Target, a DUF2188 domain-containing protein from unclassified Mesotoga: MDHHEELRKIPSISEEIIENIYHVRPHEGSWIVDHESEERIIHRFDEKDDTITAASELAGSSPEGKLVIHDSKGNVDRDETVRIR

Starting minibinder: SEEAERLYREFRREIEGMDVVQREDKERMLRLAREILDRAFAGDTVRAKIAFLKLEQIAEQLERAARRSLSPEQAERFAREVEENLRRLRALVQ

Predicted structure:
């Protein structure tokens, strides 16, 4: 019998290349990080600078990560390409 | 902190028991869990939150990959197990 039912494993995600675009937005008196196409990673910080740091670190998990920073009115202020250092 | 070490060992035991997860992905999760706990118990809430967001990112990627590669039942069971373990860490950074 050559049917070996292999233990199924989830493919390694360490080699996956994903375009990661993160936004820093004002939200209800604080600042949030969210993902461009998904609303499953939303977190908030009191200070914009901390929020930018968080978004930058998340975007940097991909070689083509991008950071879009919004002003206090919610409009795009600037965007940046984040490089892994 | 003795409490951080206890929580880390509990988390590690659960992750090590997830046979469907590749070793390299387990190691990434464990490094982040260590950082979350060390930062949280040191009062560095901002850094603990950032490390948790990275762990959550990995968990979402694994859950998506599980839905593509495992049966629906196995993928749902995996997702529940992962989310239960994340819930414990999330409480520390909220």
């Amino acid at each position: 019998m050559d049917h070996h039912e292999e233990l199924r494993k989830i493919p390694s995600i360490s080699e996956e290349i994903i375009e990661n675009i993160y936004h820093v937005r004002p939200h209800e008196g604080s600042w949030i990080v969210d993902h461009e196409s998904e609303e499953r990673i939303i977190h908030r910080f009191d200070e914009k600078d901390d929020t930018i740091t968080a978004a930058s670190e998340l975007a940097g998990s991909s070689p083509e990560g991008k950071l879009v920073i919004h002003d206090s009115k919610g409009n795009v202020d600037r965007d940046e390409t984040v490089r892994i250092r | 902190s003795e409490e951080a070490e206890r929580l880390y060992r509990e988390f590690r035991r659960e992750i090590e028991g997830m046979d469907v997860v590749q070793r390299e992905d387990k190691e990434r999760m464990l490094r982040l869990a260590r950082e979350i706990l060390d930062r949280a118990f040191a009062g560095d809430t901002v850094r603990a939150k950032i490390a948790f967001l990275k762990l959550e990112q990995i968990a979402e990627q694994l859950e998506r990959a599980a839905r593509r590669s495992l049966s629906p039942e196995q993928a749902e069971r995996f997702a529940r197990e992962v989310e239960e373990n994340l819930r414990r860490l999330r409480a520390l950074v909220q």

The site had two parts: a mostly loop-like stretch of the target from Arg8 to Ile18, including Ile10 and Ile13, and a face where strand residues Ile42, His43 and Phe45 met the helix running through Asp50 to Leu58. The binder's third helix spanned both, while its second helix and the preceding loop lay along the first stretch.

All structures and outcomes here were computed, not measured. Every edit was to the binder, and each variant was compared with the template, the best design up to that point.

## Variant 1: L53K+Q57F

Leu53 lay against target His43, Phe45 and Leu58, while Gln57 hydrogen-bonded to target Tyr22 and Ser61. With L53K+Q57F, the binder was predicted to bind far worse. No reliable placement emerged. A charge on a hydrophobic patch, the loss of a polar side chain, or both may have been responsible.

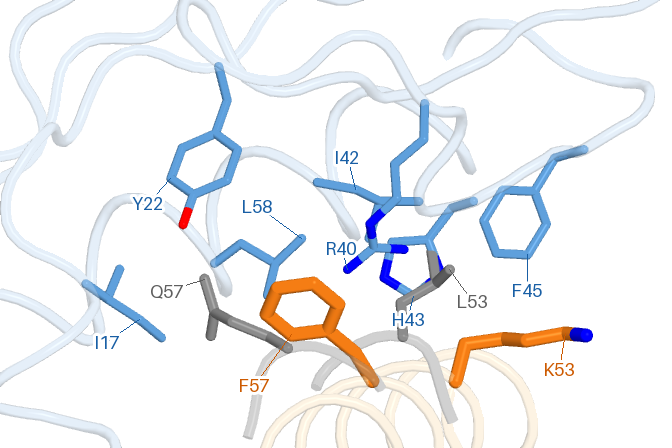
L53K+Q57F near target Tyr22, His43, Phe45 and Leu58, with old side chains gray, new ones orange and target residues blue. In every panel, a dashed line is a polar contact in that particular model; some don't hold up in repeat predictions, and the text doesn't count them.

## Variant 2: E63Q

Glu63, on the third helix, had no consistent target partner. The bottom line on E63Q was essentially unchanged predicted binding. Glutamine found no partner either, so this charge probably mattered little.

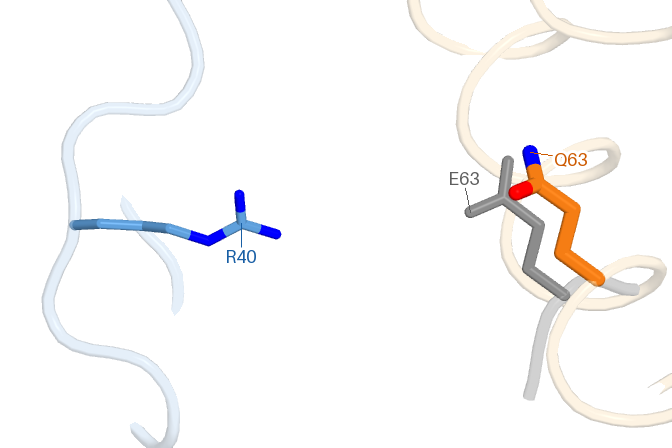
E63Q with target Arg40.

## Variant 3: Q61R

Gln61 rested on target Ile13 and Ile18. Q61R moved predicted binding upward and became the template. Arginine kept that packing, hydrogen-bonded to the Ile13 backbone and formed a salt bridge with target Glu16. Its long stem and charged tip seemed well matched to hydrophobic residues bordered by an acid.

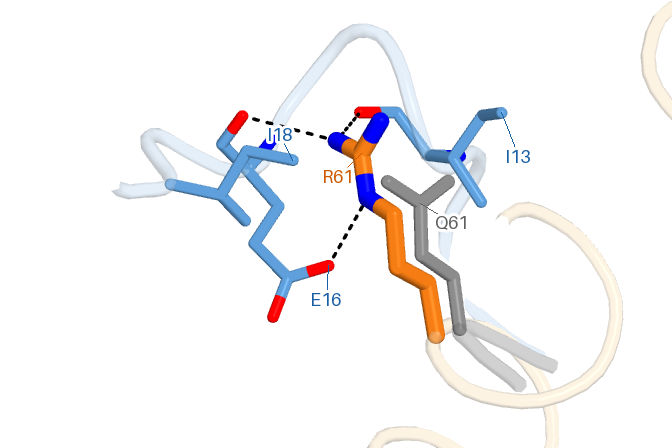
Q61R with target Ile13, Glu16 and Ile18.

## Variant 4: V46F

Valine at position 46, early in the third helix, touched only target Asp50. The computed verdict on V46F was beneficial, and it was carried forward. The ring reached target Phe45 and Thr53 as well, probably covering surface that valine could not. Nearby, binder Lys49 gained a hydrogen bond to target His43.

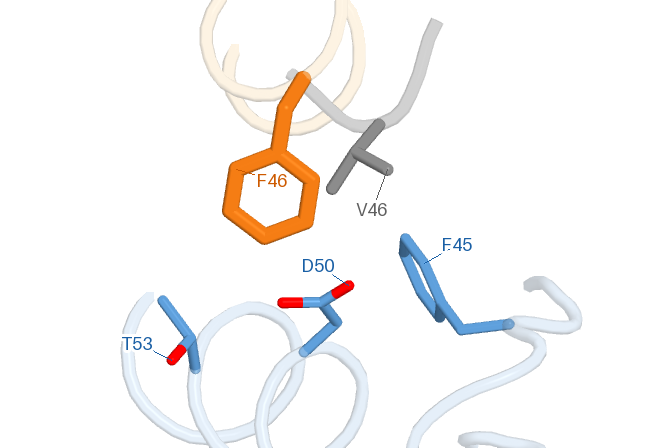
V46F with target Phe45, Asp50 and Thr53.

## Variant 5: L53I+A65R

In this template, Leu53 contacted target His43, and Ala65 only grazed target Ile10. Given L53I+A65R, the binder was expected to bind worse. Yet Ile53 added target Leu58, and Arg65 made backbone hydrogen bonds and salt bridges to target Glu15 and Glu16. Binder Arg68 lost its own bridge to Glu16, suggesting competition, though neither edit could be blamed alone.

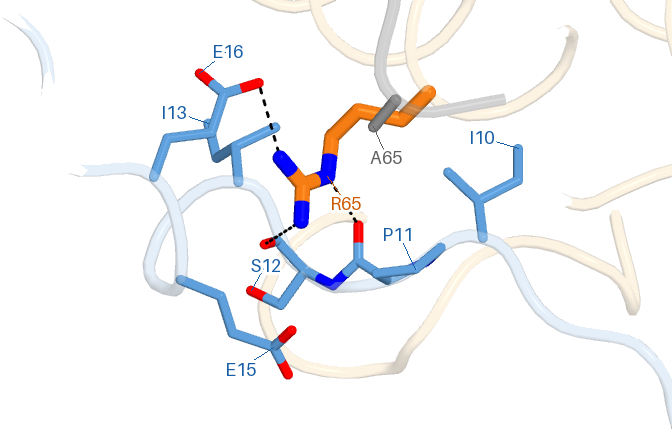
A65R with target Ile10, Pro11, Ser12, Ile13, Glu15 and Glu16.

## Variant 6: R28L+K54F

Arg28, on the second helix, leaned on target Ile13; Lys54 formed a salt bridge with target Glu57. R28L+K54F came down to much poorer predicted binding. Leu28 scarcely reached Ile13, and Phe54 turned to target Leu58 and Ser61. The new packing apparently could not repay what the two long, basic side chains had supplied.

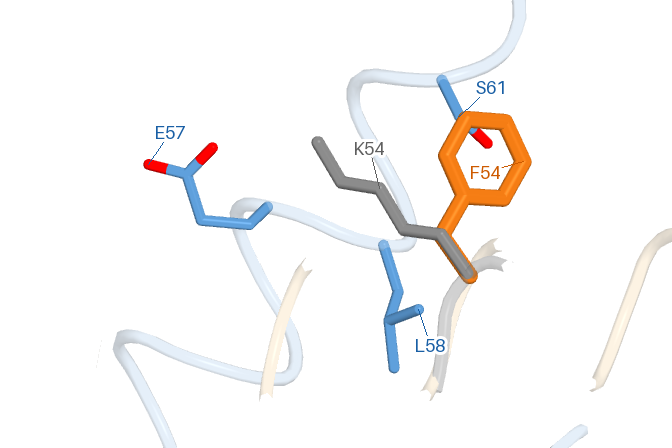
K54F with target Glu57, Leu58 and Ser61.

## Variant 7: K54L+R68L

Lys54 and Arg68 paired with target Glu57 and Glu16, respectively. For K54L+R68L, the predicted direction was downward. The leucines settled on target Leu58 and Ile17, and the binder shifted, losing its loop's backbone hydrogen bonds to target Lys9 and Ile10. The salt bridges may have helped hold it in register.

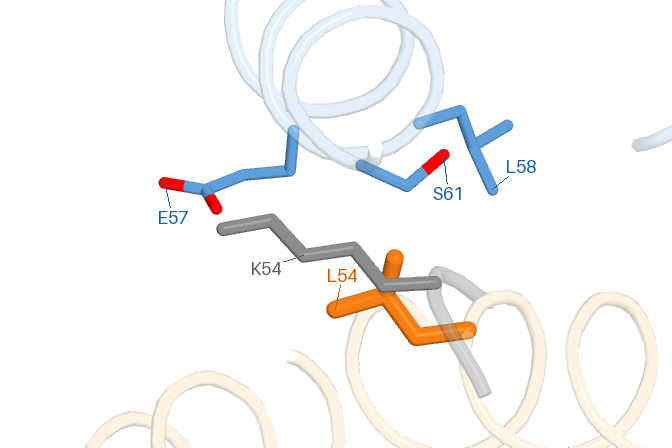
K54L with target Glu57, Leu58 and Ser61.

## Variant 8: Q57K

Gln57 hydrogen-bonded to Tyr22 on a target strand. Q57K was judged detrimental to predicted binding. Lysine exchanged that bond for a salt bridge with target Glu38, so this spot may suit a neutral amide better than a charge.

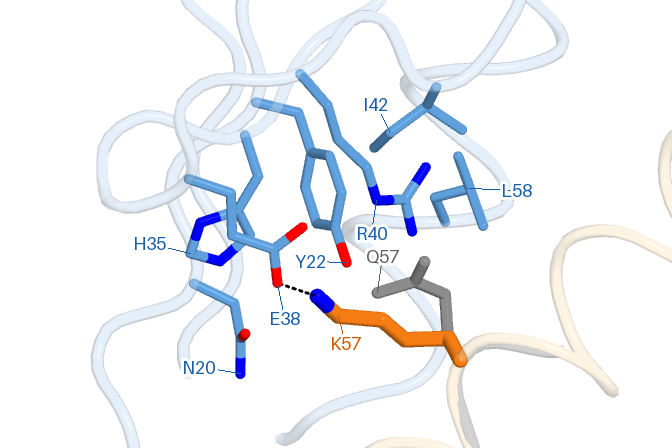
Q57K with target Tyr22, His35, Glu38 and neighboring residues.

## Variant 9: I58T+R61E

Ile58 sat on target Ile13, and Arg61, in this template's model, hydrogen-bonded to target Asn20. With I58T+R61E, weaker binding was predicted. Thr58 almost lost Ile13, while Glu61 touched it without a polar partner. Reduced hydrophobic cover and an acid near target Glu16 were both plausible causes.

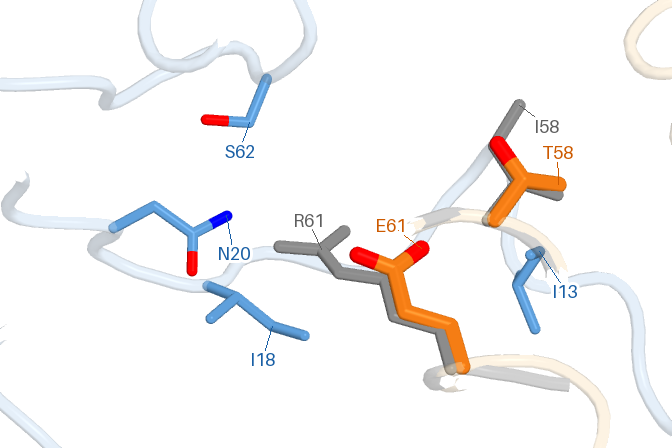
I58T+R61E with target Ile13, Ile18, Asn20 and Ser62.

## Variant 10: F46Q

Phe46 covered target Phe45, Asp50 and Thr53. The upshot of F46Q was far poorer predicted binding. The binder moved, placing Gln46 against target Asn75 and Val76 and breaking binder Arg47's salt bridge to target Glu57. The ring had probably anchored this end of the helix.

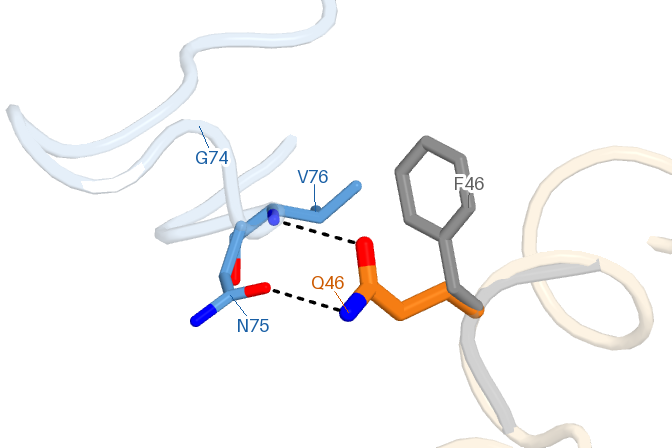
F46Q with target Gly74, Asn75 and Val76, the old binder laid onto the new pose.

## Variant 11: V20I+F46M

Loop residue Val20 met target Ile10 through both packing and a backbone hydrogen bond; Phe46 occupied the target's Phe45 patch. V20I+F46M sent predicted binding down. Ile20 kept only the hydrogen bond, and Met46 no longer reached target Thr53. Either loss of packing could have accounted for it.

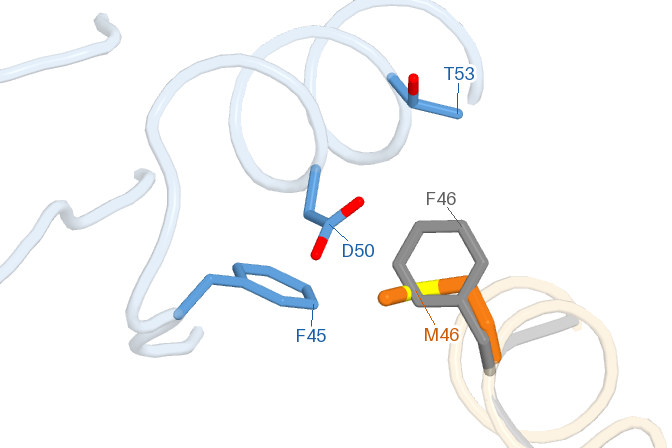
F46M with target Phe45, Asp50 and Thr53.

## Variant 12: I58V

Ile58 was among the side chains surrounding target Ile13. I58V was inconsequential for predicted binding, and the template stood. Valine still contacted Ile13, so the extra carbon seemed dispensable.

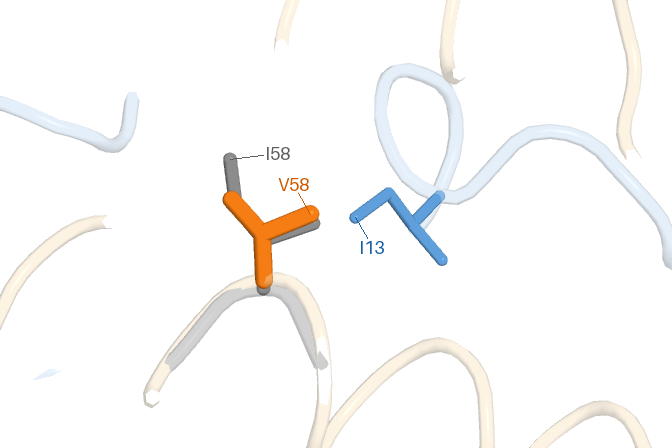
I58V with target Ile13.

## Variant 13: Q22A

Gln22, in the binder's loop, lay along target Lys9 and Ser12. With Q22A, the binder was expected to bind about equally well, and the edit was not kept. Alanine retained Ser12, suggesting that the contact with Lys9 contributed little.

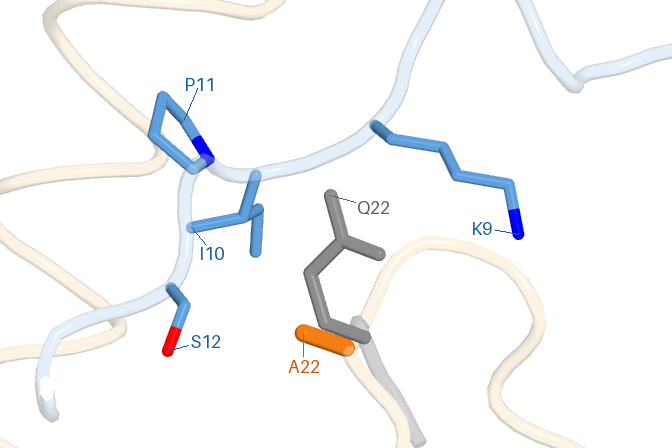
Q22A with target Lys9, Ile10, Pro11 and Ser12.

## Variant 14: L53K

Leu53 rested on target His43. For L53K alone, the bottom line was poorer predicted binding. Lysine touched target Ile42 and His43 but found no salt bridge, and binder Lys49 lost its hold on His43. An unpaired charge beside another lysine probably suited this patch badly.

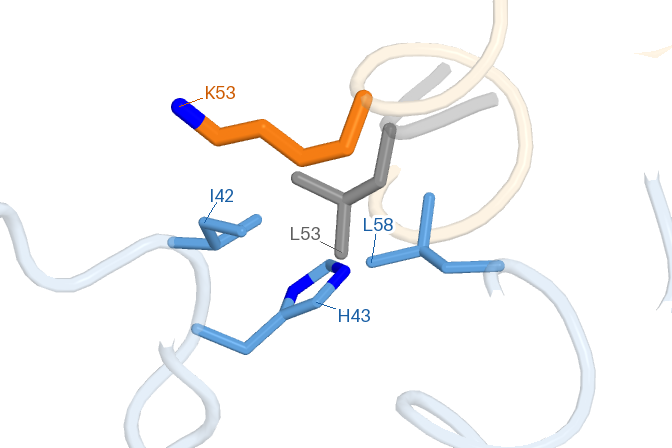
L53K with target Ile42, His43 and Leu58.

## Variant 15: E24R+L53K

Glu24, on the second helix, hydrogen-bonded to target Ser12 and Ser14, and Leu53 met target His43. Predicted binding fell sharply with E24R+L53K. Arg24 kept Ser14 but lost Ser12, while Lys53 again displaced Lys49 from His43. The drop exceeded that for L53K alone, implying an added cost from E24R.

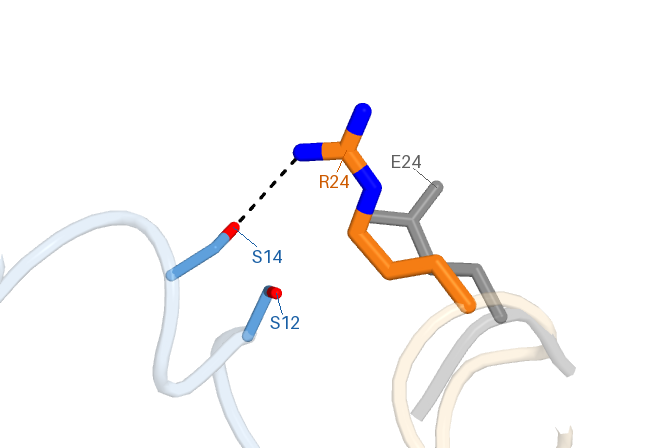
E24R with target Ser12 and Ser14.

## Variant 16: K49Y

Lys49, on the third helix, both packed against and hydrogen-bonded to target His43. The computed verdict on K49Y was strongly detrimental. Tyrosine preserved both interactions, so the contacts did not explain the result.

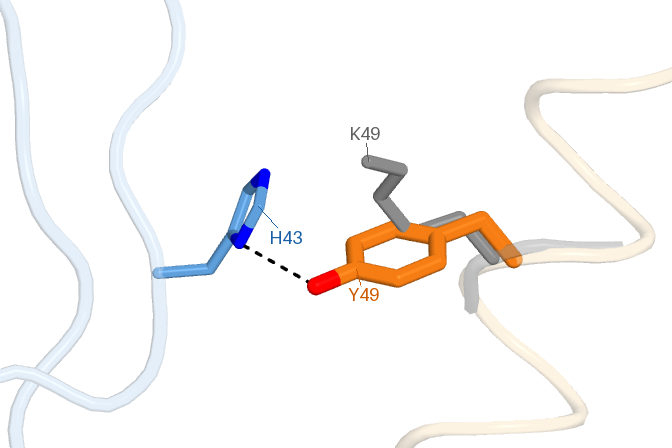
K49Y with target His43.

## Variant 17: K49I+A65L

Lys49 engaged target His43, while Ala65 just brushed target Ile10. With K49I+A65L, the binder was predicted to bind better, and this became the template. Ile49 gave up the hydrogen bond but packed against His43 and target Phe45; Leu65 reached target Ile10, Pro11, Ile13 and Glu16. Broader hydrophobic contact was the likely reason, though neither edit was tested alone.

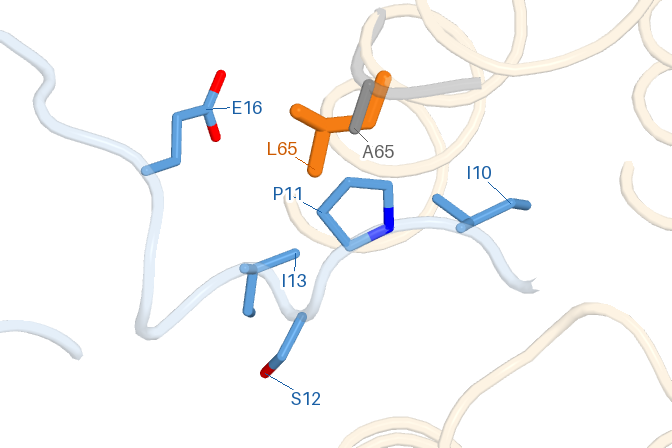
A65L with target Ile10, Pro11, Ser12, Ile13 and Glu16.

## Variant 18: E60N+L70Q

Glu60 bridged to target Arg40 but sat close to the like-charged target Glu38; Leu70, just past the third helix, contacted target Arg8 and Ile10. E60N+L70Q left predicted binding about the same and was not adopted. Asn60 shed both attraction and repulsion. Gln70 kept Ile10 and hydrogen-bonded to the Arg8 backbone, while binder Leu65 lost Ile10. Gains and losses may have cancelled.

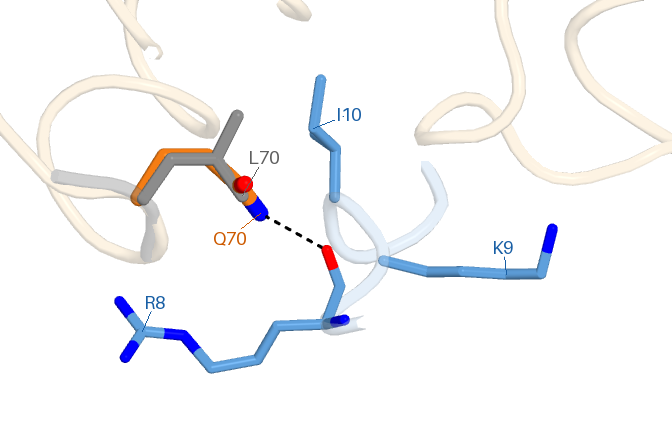
L70Q with target Arg8, Lys9 and Ile10.

## The resulting design

The best design was variant 17, carrying V46F+K49I+Q61R+A65L. It had a confidently modelled interface and was predicted to bind far better than the starting binder.

Its sequence: SEEAERLYREFRREIEGMDVVQREDKERMLRLAREILDRAFAGDTFRAIIAFLKLEQIAERLERLARRSLSPEQAERFAREVEENLRRLRALVQ

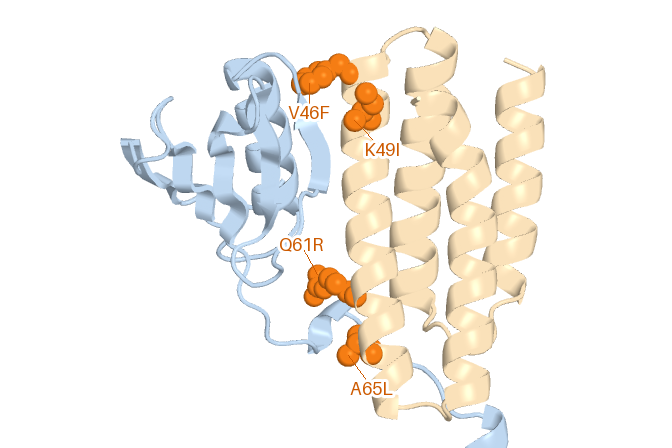
The whole final complex, with the target pale blue, the binder pale orange and side chains that differ from the start as orange spheres.

## What this target wants

The predictions favored hydrophobic cover on both parts of the site. Against target His43 and Phe45, that meant phenylalanine at binder position 46, leucine at 53 and isoleucine at 49. Around target Ile10 and Ile13, it meant valine at 20, isoleucine or valine at 58 and leucine at 65, with the evidence for 49 and 65 resting on their joint edit.

Around those patches, the predictions favored arginine at 61, reaching across target Ile13 toward Glu16, and keeping Gln57 and Glu24. Binder Arg28, Lys54 and Arg68 also looked worth keeping, although they were only changed in pairs. Positions 22 and 63 appeared tolerant, as did 60 and 70 when edited together.

The predictions argued against glutamine at 46, tyrosine at 49, lysine at 53 or 57, and trading salt bridges to the target's glutamates for hydrophobic bulk. A new salt bridge or hydrogen bond was not enough by itself: the modelled gains came where a side chain kept its existing packing and reached further across the same site.